The target is a PCRF domain-containing protein from Chloroflexota.

Target sequence: MSSDDMLDQVQHYRSIVATYEQLRQEINKLLMKYGGGTENMPAEDLQRYRKLAHERDEIASEMRWLEQQLLDDDNEV

Starting antibody Fv, with its heavy chain (HC) and light chain (LC) each numbered sequentially: VH: EVQLLESGGGLVQPGGSLRLTCATSGFTFSRYAMSWVRQAPGKGLEWVSSYGIAPGSTYYADSVKGRFTISRDNSKSTLSLHMNSLRAEDSALYFCAKSQQYSPLYQSLDSWGQGTLVTVSS VL: DIQMTQSPSTLSASVGDRVTITCRASQSISNSLAWYQQKPGKAPKLLIYTASKLQSGVPSRFSGSGSGTEFTLTISSLQPDDFATYYCQHGYFYTFTFGQGTKVEIK

Structure prediction before any mutation:
């Protein structure tokens, strides 16, 4: 793998981490609106919370996949 | 010199099946999400399906869920669309397209193939 | 589910005209919007991404603006090569929604 490919992979990973943090921030904002939990959420906001949580979990899966690709490249050196 | 070349289109009967293939070159295929977008004659663009970066990251428009299966082969740099239970409304020019951005929050398609024509007719 | 509505559906213009096409989203999409140009028998070509960023190789007479729910594509001085159909598009988590298109025709 070339050094250009490695830099691009790191940039990709950083972009995914930023996306993950954006989703975490949106989830936290929604939770804080209702006292830090979901038990008092109206149905619309509970539905939005579930969607955001699913998306966060999807991006976390992508993040773990990209982390493994970067670690495998380091171990080959 | 990104290149996307679709193939596998043709004439099929309703209920039939086709496999479309998109051969790619000029970029690191495994790093980019890939999409199928279709256009019926005289109509606008309609997204069909996408494959993200991680294995199993597949997405489908409601109109094709359960009938179409998207796959990618990173070792061959190819994207595929297996289409089953075809209907007349699936008749369209099918484009393969490459995502521009890494982040899934801001997605556009910066490279497109020429398309392969699918016609579903009795 | 987010819907994208373009206006107008068709517009007639002369070379040299300033042309503006509008795209409205059914809910806020921040700046996650792109514009494409398509000529008959050809694949779409990306013009603008993230609402306002010009794709490499696209003439500077094209510009995009807007955020939230209302976006515009502007051609500052229409050229003969610009007669085409234009689409807006929102993309999120590998799913895409296109506007219905705006055909720009010669007057």
């Amino acid at each position: 793998m070339s050094s250009d490919d490695m830099l691009d992979q790191v940039q990709h990973y950083r972009s995914i981490v930023a996306t993950y943090e954006q989703l975490r921030q949106e989830i936290n904002k929604l939770l804080m609106k209702y006292g830090g939990g979901t038990e008092n959420m109206p149905a619309e906001d509970l539905q939005r919370y579930r969607k955001l949580a699913h998306e966060r979990d999807e991006i976390a899966s992508e993040m773990r996949w990209l982390e493994q690709q970067l670690l495998d490249d380091d171990n080959e050196v | 010199e990104v290149q996307l070349l679709e193939s596998g289109g043709g004439l099929v009967q309703p209920g039939g099946s086709l496999r479309l293939t998109c051969a790619t070159s000029g970029f690191t295929f495994s790093r980019y999400a890939m999409s199928w977008v279709r256009q019926a004659p005289g109509k606008g663009l309609e997204w069909v399906s996408s494959y993200g970066i991680a294995p199993g990251s597949t997405y489908y428009a409601d109109s094709v869920k359960g009938r179409f299966t998207i796959s990618r082969d990173n070792s061959k740099s190819t994207l595929s669309l297996h289409m089953n239970s075809l209907r007349a409304e699936d008749s369209a020019l099918y484009f393969c397209a490459k995502s521009q951005q890494y982040s899934p929050l801001y997605q556009s398609l910066d490279s497109w193939g020429q398309g392969t024509l699918v016609t579903v007719s009795s | 589910d987010i819907q994208m509505t373009q206006s107008p559906s068709t517009l007639s213009a002369s070379v040299g005209d300033r042309v503006t096409i509008t795209c409205r989203a059914s809910q806020s999409i921040s700046n996650s919007l792109a514009w494409y140009q398509q000529k008959p028998g050809k694949a779409p070509k990306l013009l603008i991404y993230t609402a306002s960023k010009l794709q490499s190789g696209v003439p500077s007479r094209f510009s995009g603006s807007g955020s939230g729910t209302e976006f515009t594509l502007t051609i500052s001085s229409l050229q003969p090569d610009d007669f085409a159909t234009y689409y807006c598009q929102h993309g999120y988590f590998y799913t895409f929604t296109f506007g219905q298109g705006t055909k720009v025709e010669i007057k």

All structures and changes in binding described here are computed predictions rather than laboratory measurements.

The first mutant is LC F93→L, in CDR-L3, where the phenylalanine rests against target L23, E55 and I59. Predicted binding is stronger than for the starting design, and the mutant becomes the running best. Leucine keeps the contacts with target E55 and I59 but no longer reaches L23. Elsewhere, target E62 gains hydrogen bonds from HC S57 and the backbones of HC I53 and A54, while HC S103 loses its bond to target T19. The smaller hydrophobic side chain may let CDR-H2 settle more closely on the target.

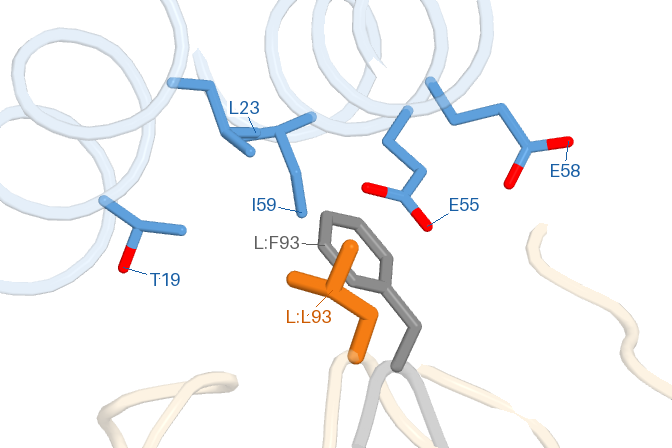
LC F93→L is shown near target L23, E55 and I59, with the old side chain in gray, the new one in orange and target residues in blue. Here and below, any dashes link polar atoms that lie close in one sampled model; some don't hold up in repeat predictions, and the text doesn't count them.

HC P104→S replaces a CDR-H3 proline that sits on target I16, T19 and I59. The modelled interaction gets weaker, so proline stays. The mutant cannot be placed reliably on the target, but a small polar side chain is probably a poor match for this largely nonpolar patch, and the loop also loses the stiffness of the ring.

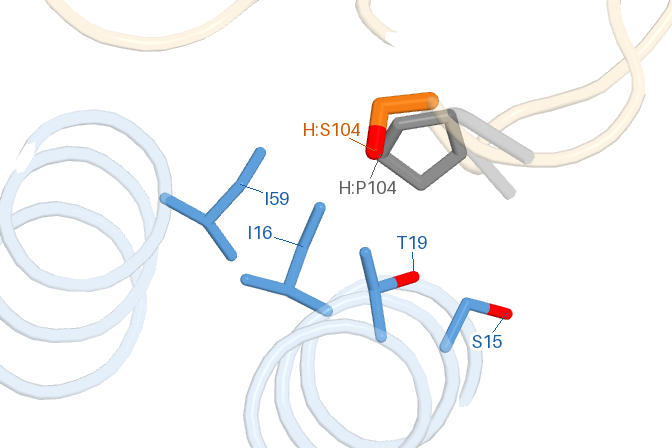
HC P104→S is laid onto the running best's pose, beside target I16, T19 and I59.

In CDR-H2, HC A54→M lengthens a residue that lies against target E62 and W65 and hydrogen-bonds to E62 through its backbone. The mutation is expected to hurt and is dropped. Methionine extends to target S61, and HC I53 now leans on target E62, but the hydrogen bonds from CDR-H2 to that glutamate disappear. The extra bulk seems to displace the loop, costing more than the added surface repays.

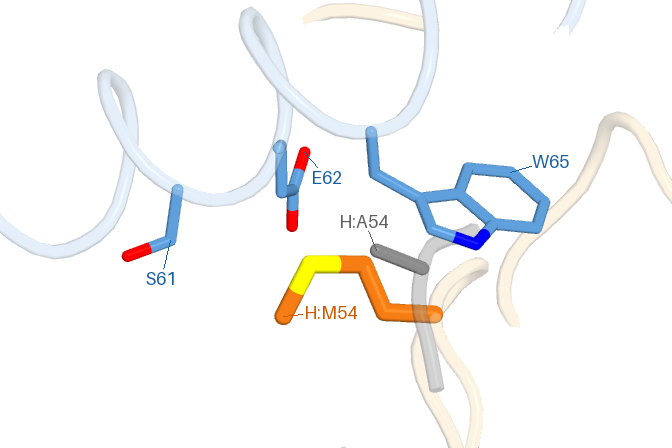
HC A54→M appears with target S61, E62 and W65.

Next door, HC I53→P changes a residue whose side chain touches target H12 and whose backbone bonds to target E62. Predicted binding is much weaker, and the running best is unchanged. No dependable pose emerges. Proline lacks an amide hydrogen to donate and restricts the backbone, either of which could matter in this particular sequence.

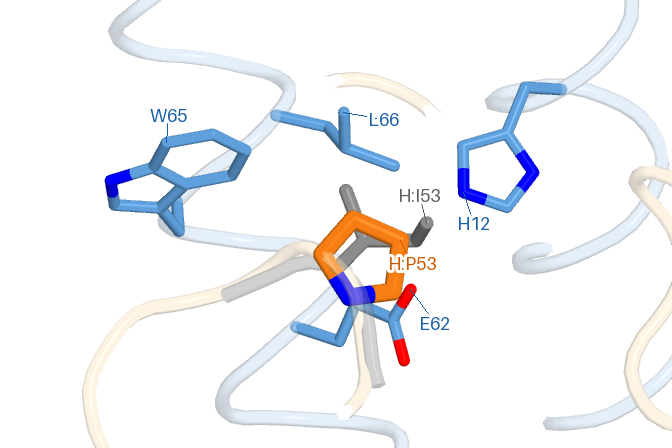
HC I53→P is drawn among target H12, E62, W65 and L66.

HC S103→D puts a negative charge in CDR-H3, where serine only grazes target S15 and T19. The modelled interaction gets much weaker, and the mutant is set aside. Its position on the target is uncertain. The site is rich in acidic residues, including target D8, E55 and E62, so an added carboxylate with nothing to balance it may be repelled.

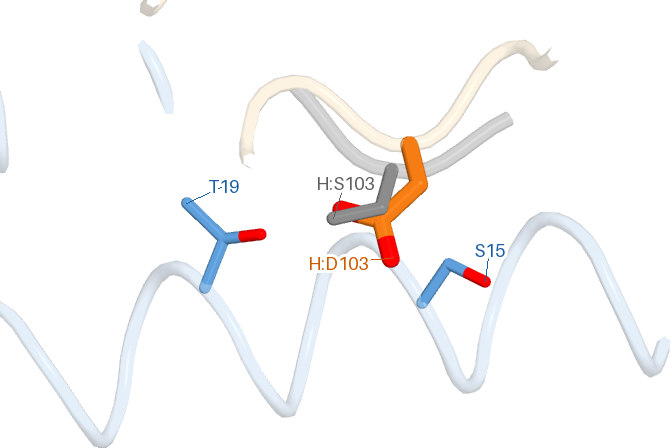
HC S103→D is superimposed on the running best's pose, near target S15 and T19.

HC A54→L places a branched side chain where alanine meets target E62 and W65. This is expected to hurt badly, and alanine is retained. There is no trustworthy pose to inspect, but together with the methionine result it suggests that space here is tight. Leucine, being less flexible, may have more trouble bending out of the way.

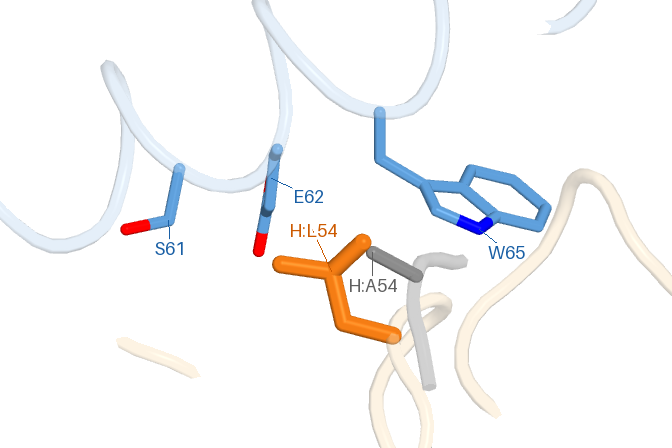
HC A54→L is seen beside target S61, E62 and W65.

HC I53→P + HC A54→M alters adjacent residues that between them touch target H12, E62 and W65, each with a backbone bond to E62. Predicted binding is far weaker, and the pair is not kept. The complex is too uncertain to yield contacts. Each mutation is unfavorable alone in this background, and neither appears to compensate for the other.

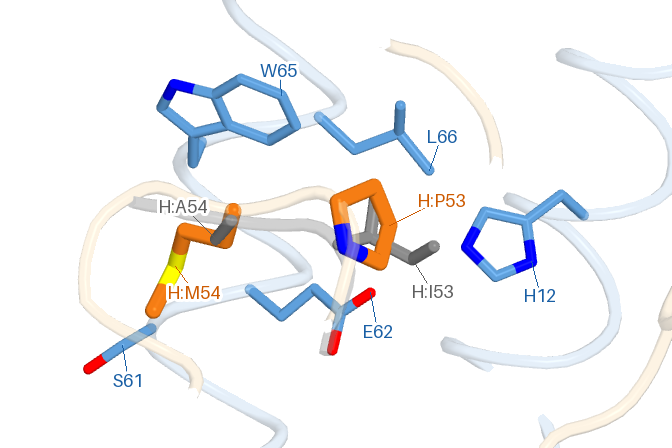
HC I53→P + HC A54→M is shown with target H12, S61, E62 and W65.

HC A54→M + HC P104→V changes both the alanine against target E62 and W65 and the proline on target I16, T19 and I59. The modelled interaction gets weaker, leaving the running best in place. Methionine again reaches target S61, while valine finds no lasting contact. HC I53 gains contact with target E62 and W65, and HC R31 forms a salt bridge with target D73. These gains apparently fail to offset the lost proline contacts and the lost hydrogen bonds from CDR-H2 to target E62 and from HC Y102 to target D8.

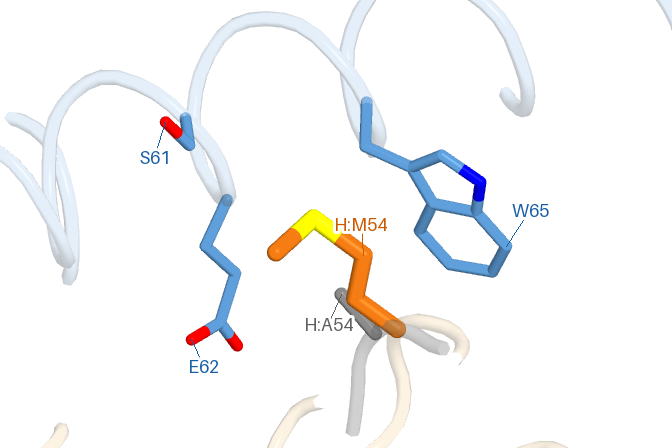
HC A54→M, one mutation of the pair, is drawn with target S61, E62 and W65.

HC L105→K + LC Y92→R introduces positive charge on both chains. The leucine lies on target T19 and Q22, and the tyrosine touches and hydrogen-bonds to target E55. The combination is expected to hurt greatly and is discarded. With no reliable pose, the loss cannot be assigned to either mutation, though adding positive charge opposite an acidic surface is evidently not enough.

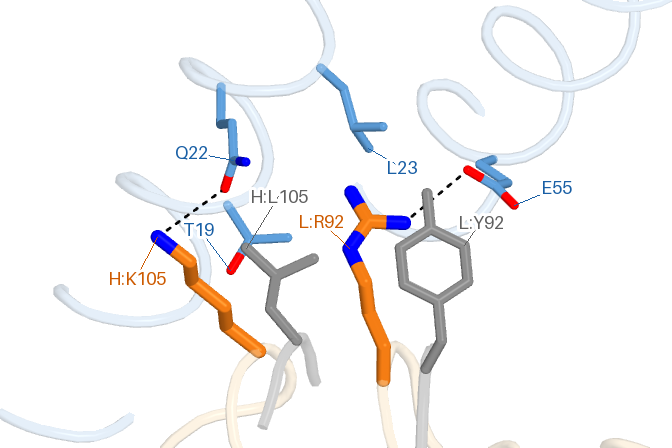
HC L105→K + LC Y92→R appears near target T19, Q22, L23 and E55.

HC S103→D + HC L105→K replaces the serine that brushes target S15 and T19 and the leucine on target T19 and Q22. Predicted binding is much stronger, and both mutations enter the running best. Aspartate rests against target S15, while lysine keeps contact with target T19 and adds a hydrogen bond to it. Since the aspartate alone is strongly unfavorable, its effect depends on its neighbor. The lysine plausibly balances its charge, and the pair may help hold CDR-H3 in a suitable shape.

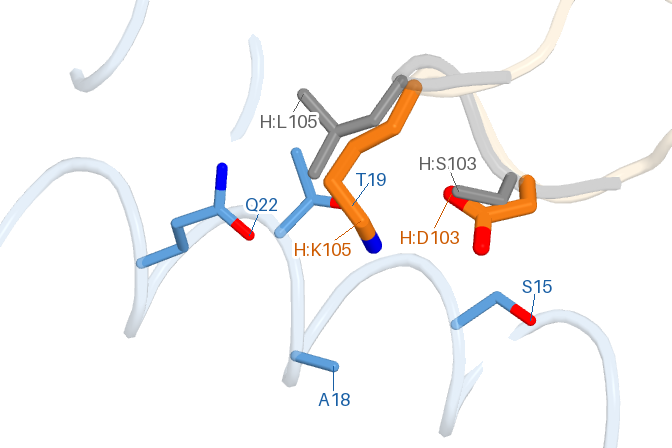
HC S103→D + HC L105→K is shown along target S15, A18, T19 and Q22.

HC Y102→L + HC K105→S removes a tyrosine that contacts target H12 and hydrogen-bonds to target D8, along with the lysine bonded to target T19. The modelled interaction gets weaker, and neither mutation is carried forward. The antibody adopts a different pose, with leucine at target L31 and R56 and serine bonded to target Y20 and R24. The move suggests that one or both of the replaced residues help fix the original placement.

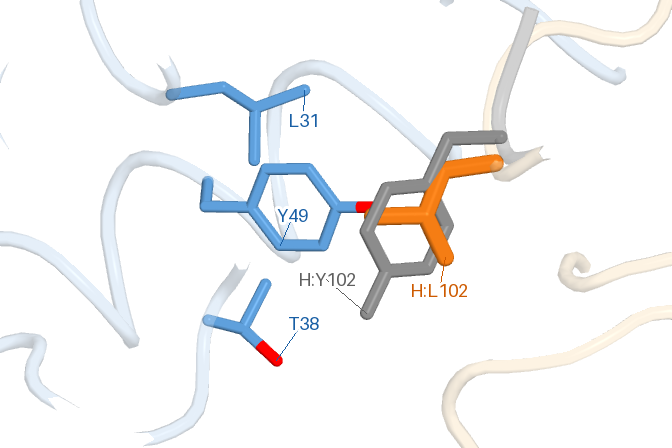
HC Y102→L is shown with the old binder laid onto the new pose, near target L31, T38 and Y49.

HC P104→V, now on its own, exchanges the proline on target I16, T19 and I59 for a nonpolar residue of similar size. Predicted binding is much weaker, so proline remains. Valine touches target T19 but neither isoleucine. Its backbone and HC D103 bond to target S15, yet HC Y102 lets go of target D8 and HC K105 loses its bond to target T19. Proline thus seems both to fill the nonpolar patch and to position its neighbors.

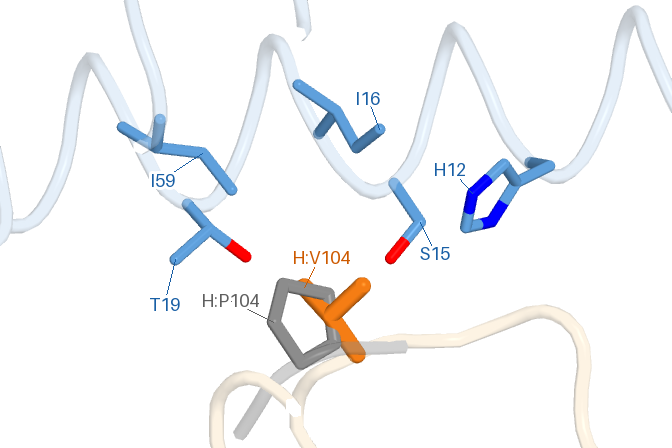
HC P104→V is drawn with target H12, S15, I16, T19 and I59.

HC D103→S + HC P104→S restores serine where aspartate meets target S15, and replaces the proline on the nonpolar patch. The modelled interaction gets far weaker, and the running best stands. No pose is well supported. Losing proline is already unfavorable alone, and removing aspartate may also leave HC K105 without its countercharge, but the contributions cannot be separated.

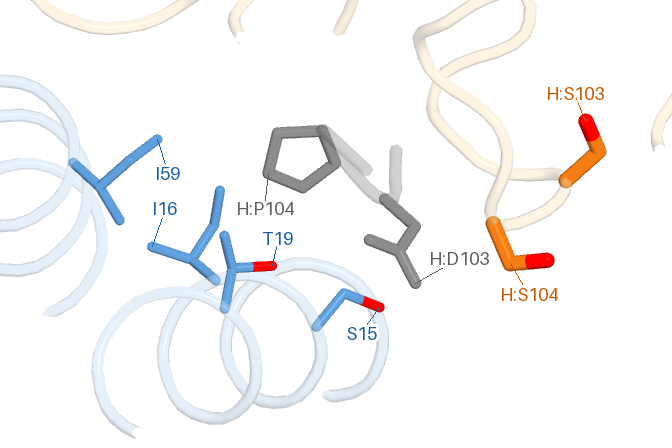
HC D103→S + HC P104→S is overlaid on the running best's pose, by target S15, I16, T19 and I59.

LC Y92→R changes a tyrosine that by now makes only glancing contact with target L23 and E55. Predicted binding is essentially unchanged, and tyrosine is kept. Arginine forms a salt bridge with target E55, but such a pair may gain little more than it costs to strip water from the charges and restrain a long side chain.

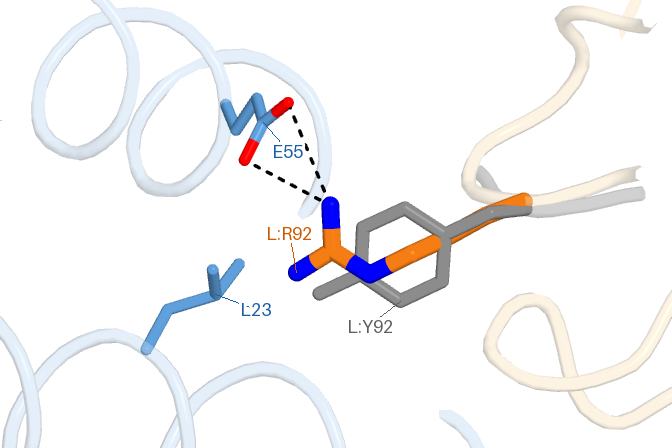
LC Y92→R is seen next to target L23 and E55.

HC Y102→H + LC Y94→K replaces the tyrosine on target D8 and H12 and the CDR-L3 tyrosine lying against target E62. The pair is expected to hurt severely and is not adopted. Although both new side chains could in principle pair with carboxylates, no convincing pose results. The broad tyrosine rings may offer a fit that these replacements lack, though either mutation could account for the loss.

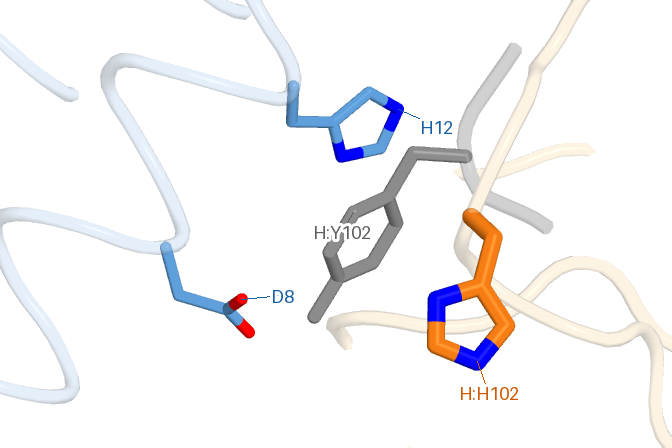
HC Y102→H, one mutation of the pair, is laid onto the running best's pose near target D8 and H12.

LC Y94→F removes only the hydroxyl from the ring against target E62. The modelled interaction gets weaker, so tyrosine stays. Phenylalanine touches the same glutamate, and the contacts do not explain the difference. The tyrosine does hydrogen-bond to target E62 in the starting design, which hints that its polar tip is useful here.

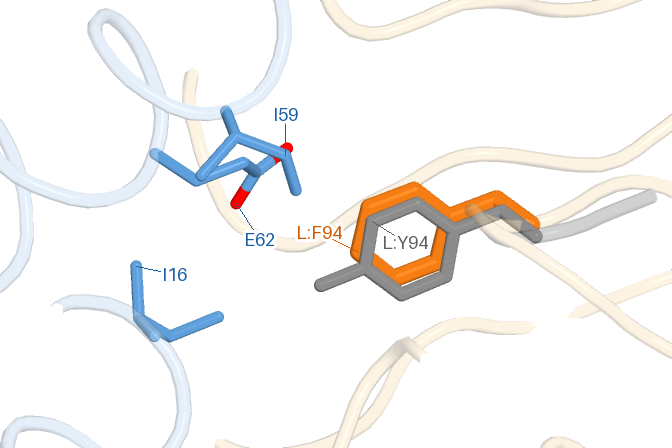
LC Y94→F appears with target I16, I59 and E62.

HC I53→P + HC K105→R changes the isoleucine that touches target H12 and bonds through its backbone to target E62, together with the lysine bonded to target T19. Predicted binding is stronger, making this mutant the running best. Proline nestles against target H12, E62 and W65, while arginine lies on target A18 and T19 and hydrogen-bonds to T19 and Q22. CDR-H2 gives up its hydrogen bonds to target E62, but HC R31 gains contact with target D8, including a bond to its backbone, and LC L93 reaches target L23.

Arginine keeps the positive charge and offers more hydrogen-bond donors, which may anchor CDR-H3 well enough to accommodate a proline that was unfavorable earlier. Neither mutation is tested alone in this background, so the credit belongs to the pair.

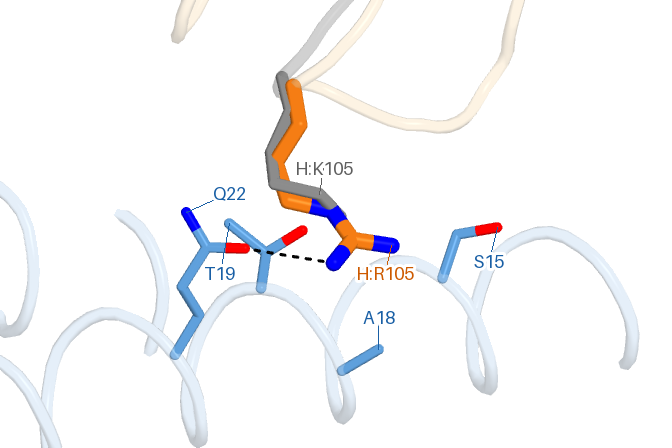
HC K105→R, one mutation of the pair, is shown with target S15, A18, T19 and Q22.

HC R105→T shortens the side chain that spans target A18, T19 and Q22. The mutation is expected to hurt greatly, and arginine is retained. The mutant has no reliable placement, but threonine probably cannot reach as far along the helix, and it leaves the charge of HC D103 unbalanced.

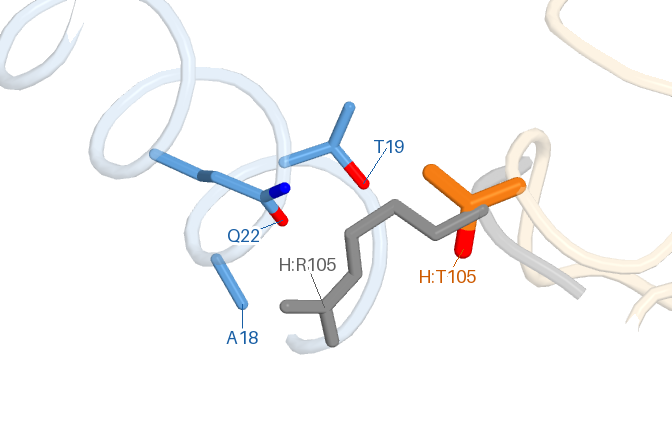
HC R105→T is drawn beside target A18, T19 and Q22.

The best design overall carries HC I53→P + HC S103→D + HC L105→R + LC F93→L. Its predicted binding is much stronger than that of the starting design, and its interface is modelled with confidence.

Final sequence: VH: EVQLLESGGGLVQPGGSLRLTCATSGFTFSRYAMSWVRQAPGKGLEWVSSYGPAPGSTYYADSVKGRFTISRDNSKSTLSLHMNSLRAEDSALYFCAKSQQYDPRYQSLDSWGQGTLVTVSS VL: DIQMTQSPSTLSASVGDRVTITCRASQSISNSLAWYQQKPGKAPKLLIYTASKLQSGVPSRFSGSGSGTEFTLTISSLQPDDFATYYCQHGYLYTFTFGQGTKVEIK

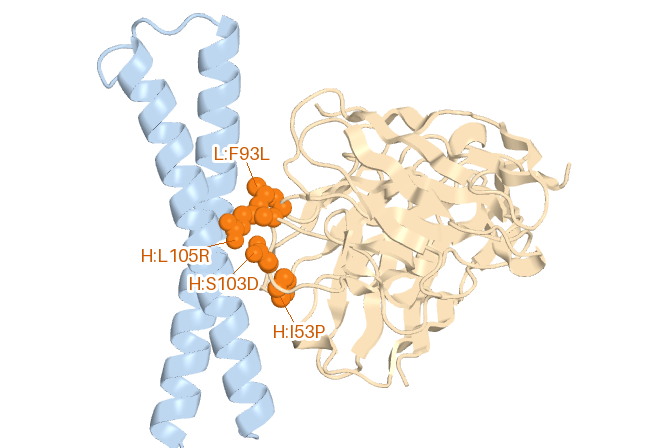
The whole final complex is shown with the target in pale blue, the binder in pale orange and the side chains that differ from the start as orange spheres.

On this helical, acidic surface, the predictions favor a well-shaped CDR-H3 with balanced charge. Proline at HC 104 covers target I16, T19 and I59, and neither serine nor valine substitutes for it. Aspartate at HC 103, against target S15, is favored only alongside a long, positive side chain at HC 105, where lysine bonds to target T19 and arginine also reaches Q22. Tyrosine at HC 102 appears worth keeping for target D8 and H12, although it is only ever changed together with another residue. HC R31, with its salt bridge to target D5, and HC P55, on target W65, also form part of the interface but are untested.

Around target E62 and W65, the predictions favor compact residues: alanine at HC 54, and proline at HC 53 only in company with the remodelled CDR-H3. In the light chain they prefer leucine to phenylalanine at LC 93 and tyrosine to phenylalanine at LC 94, while LC 92 accepts tyrosine or arginine once the CDR-H3 charge pair is present. They weigh against bulk at HC 54, a short side chain at HC 105 and an unpartnered acid at HC 103, and they show no gain from adding positive charge merely because the target is acidic.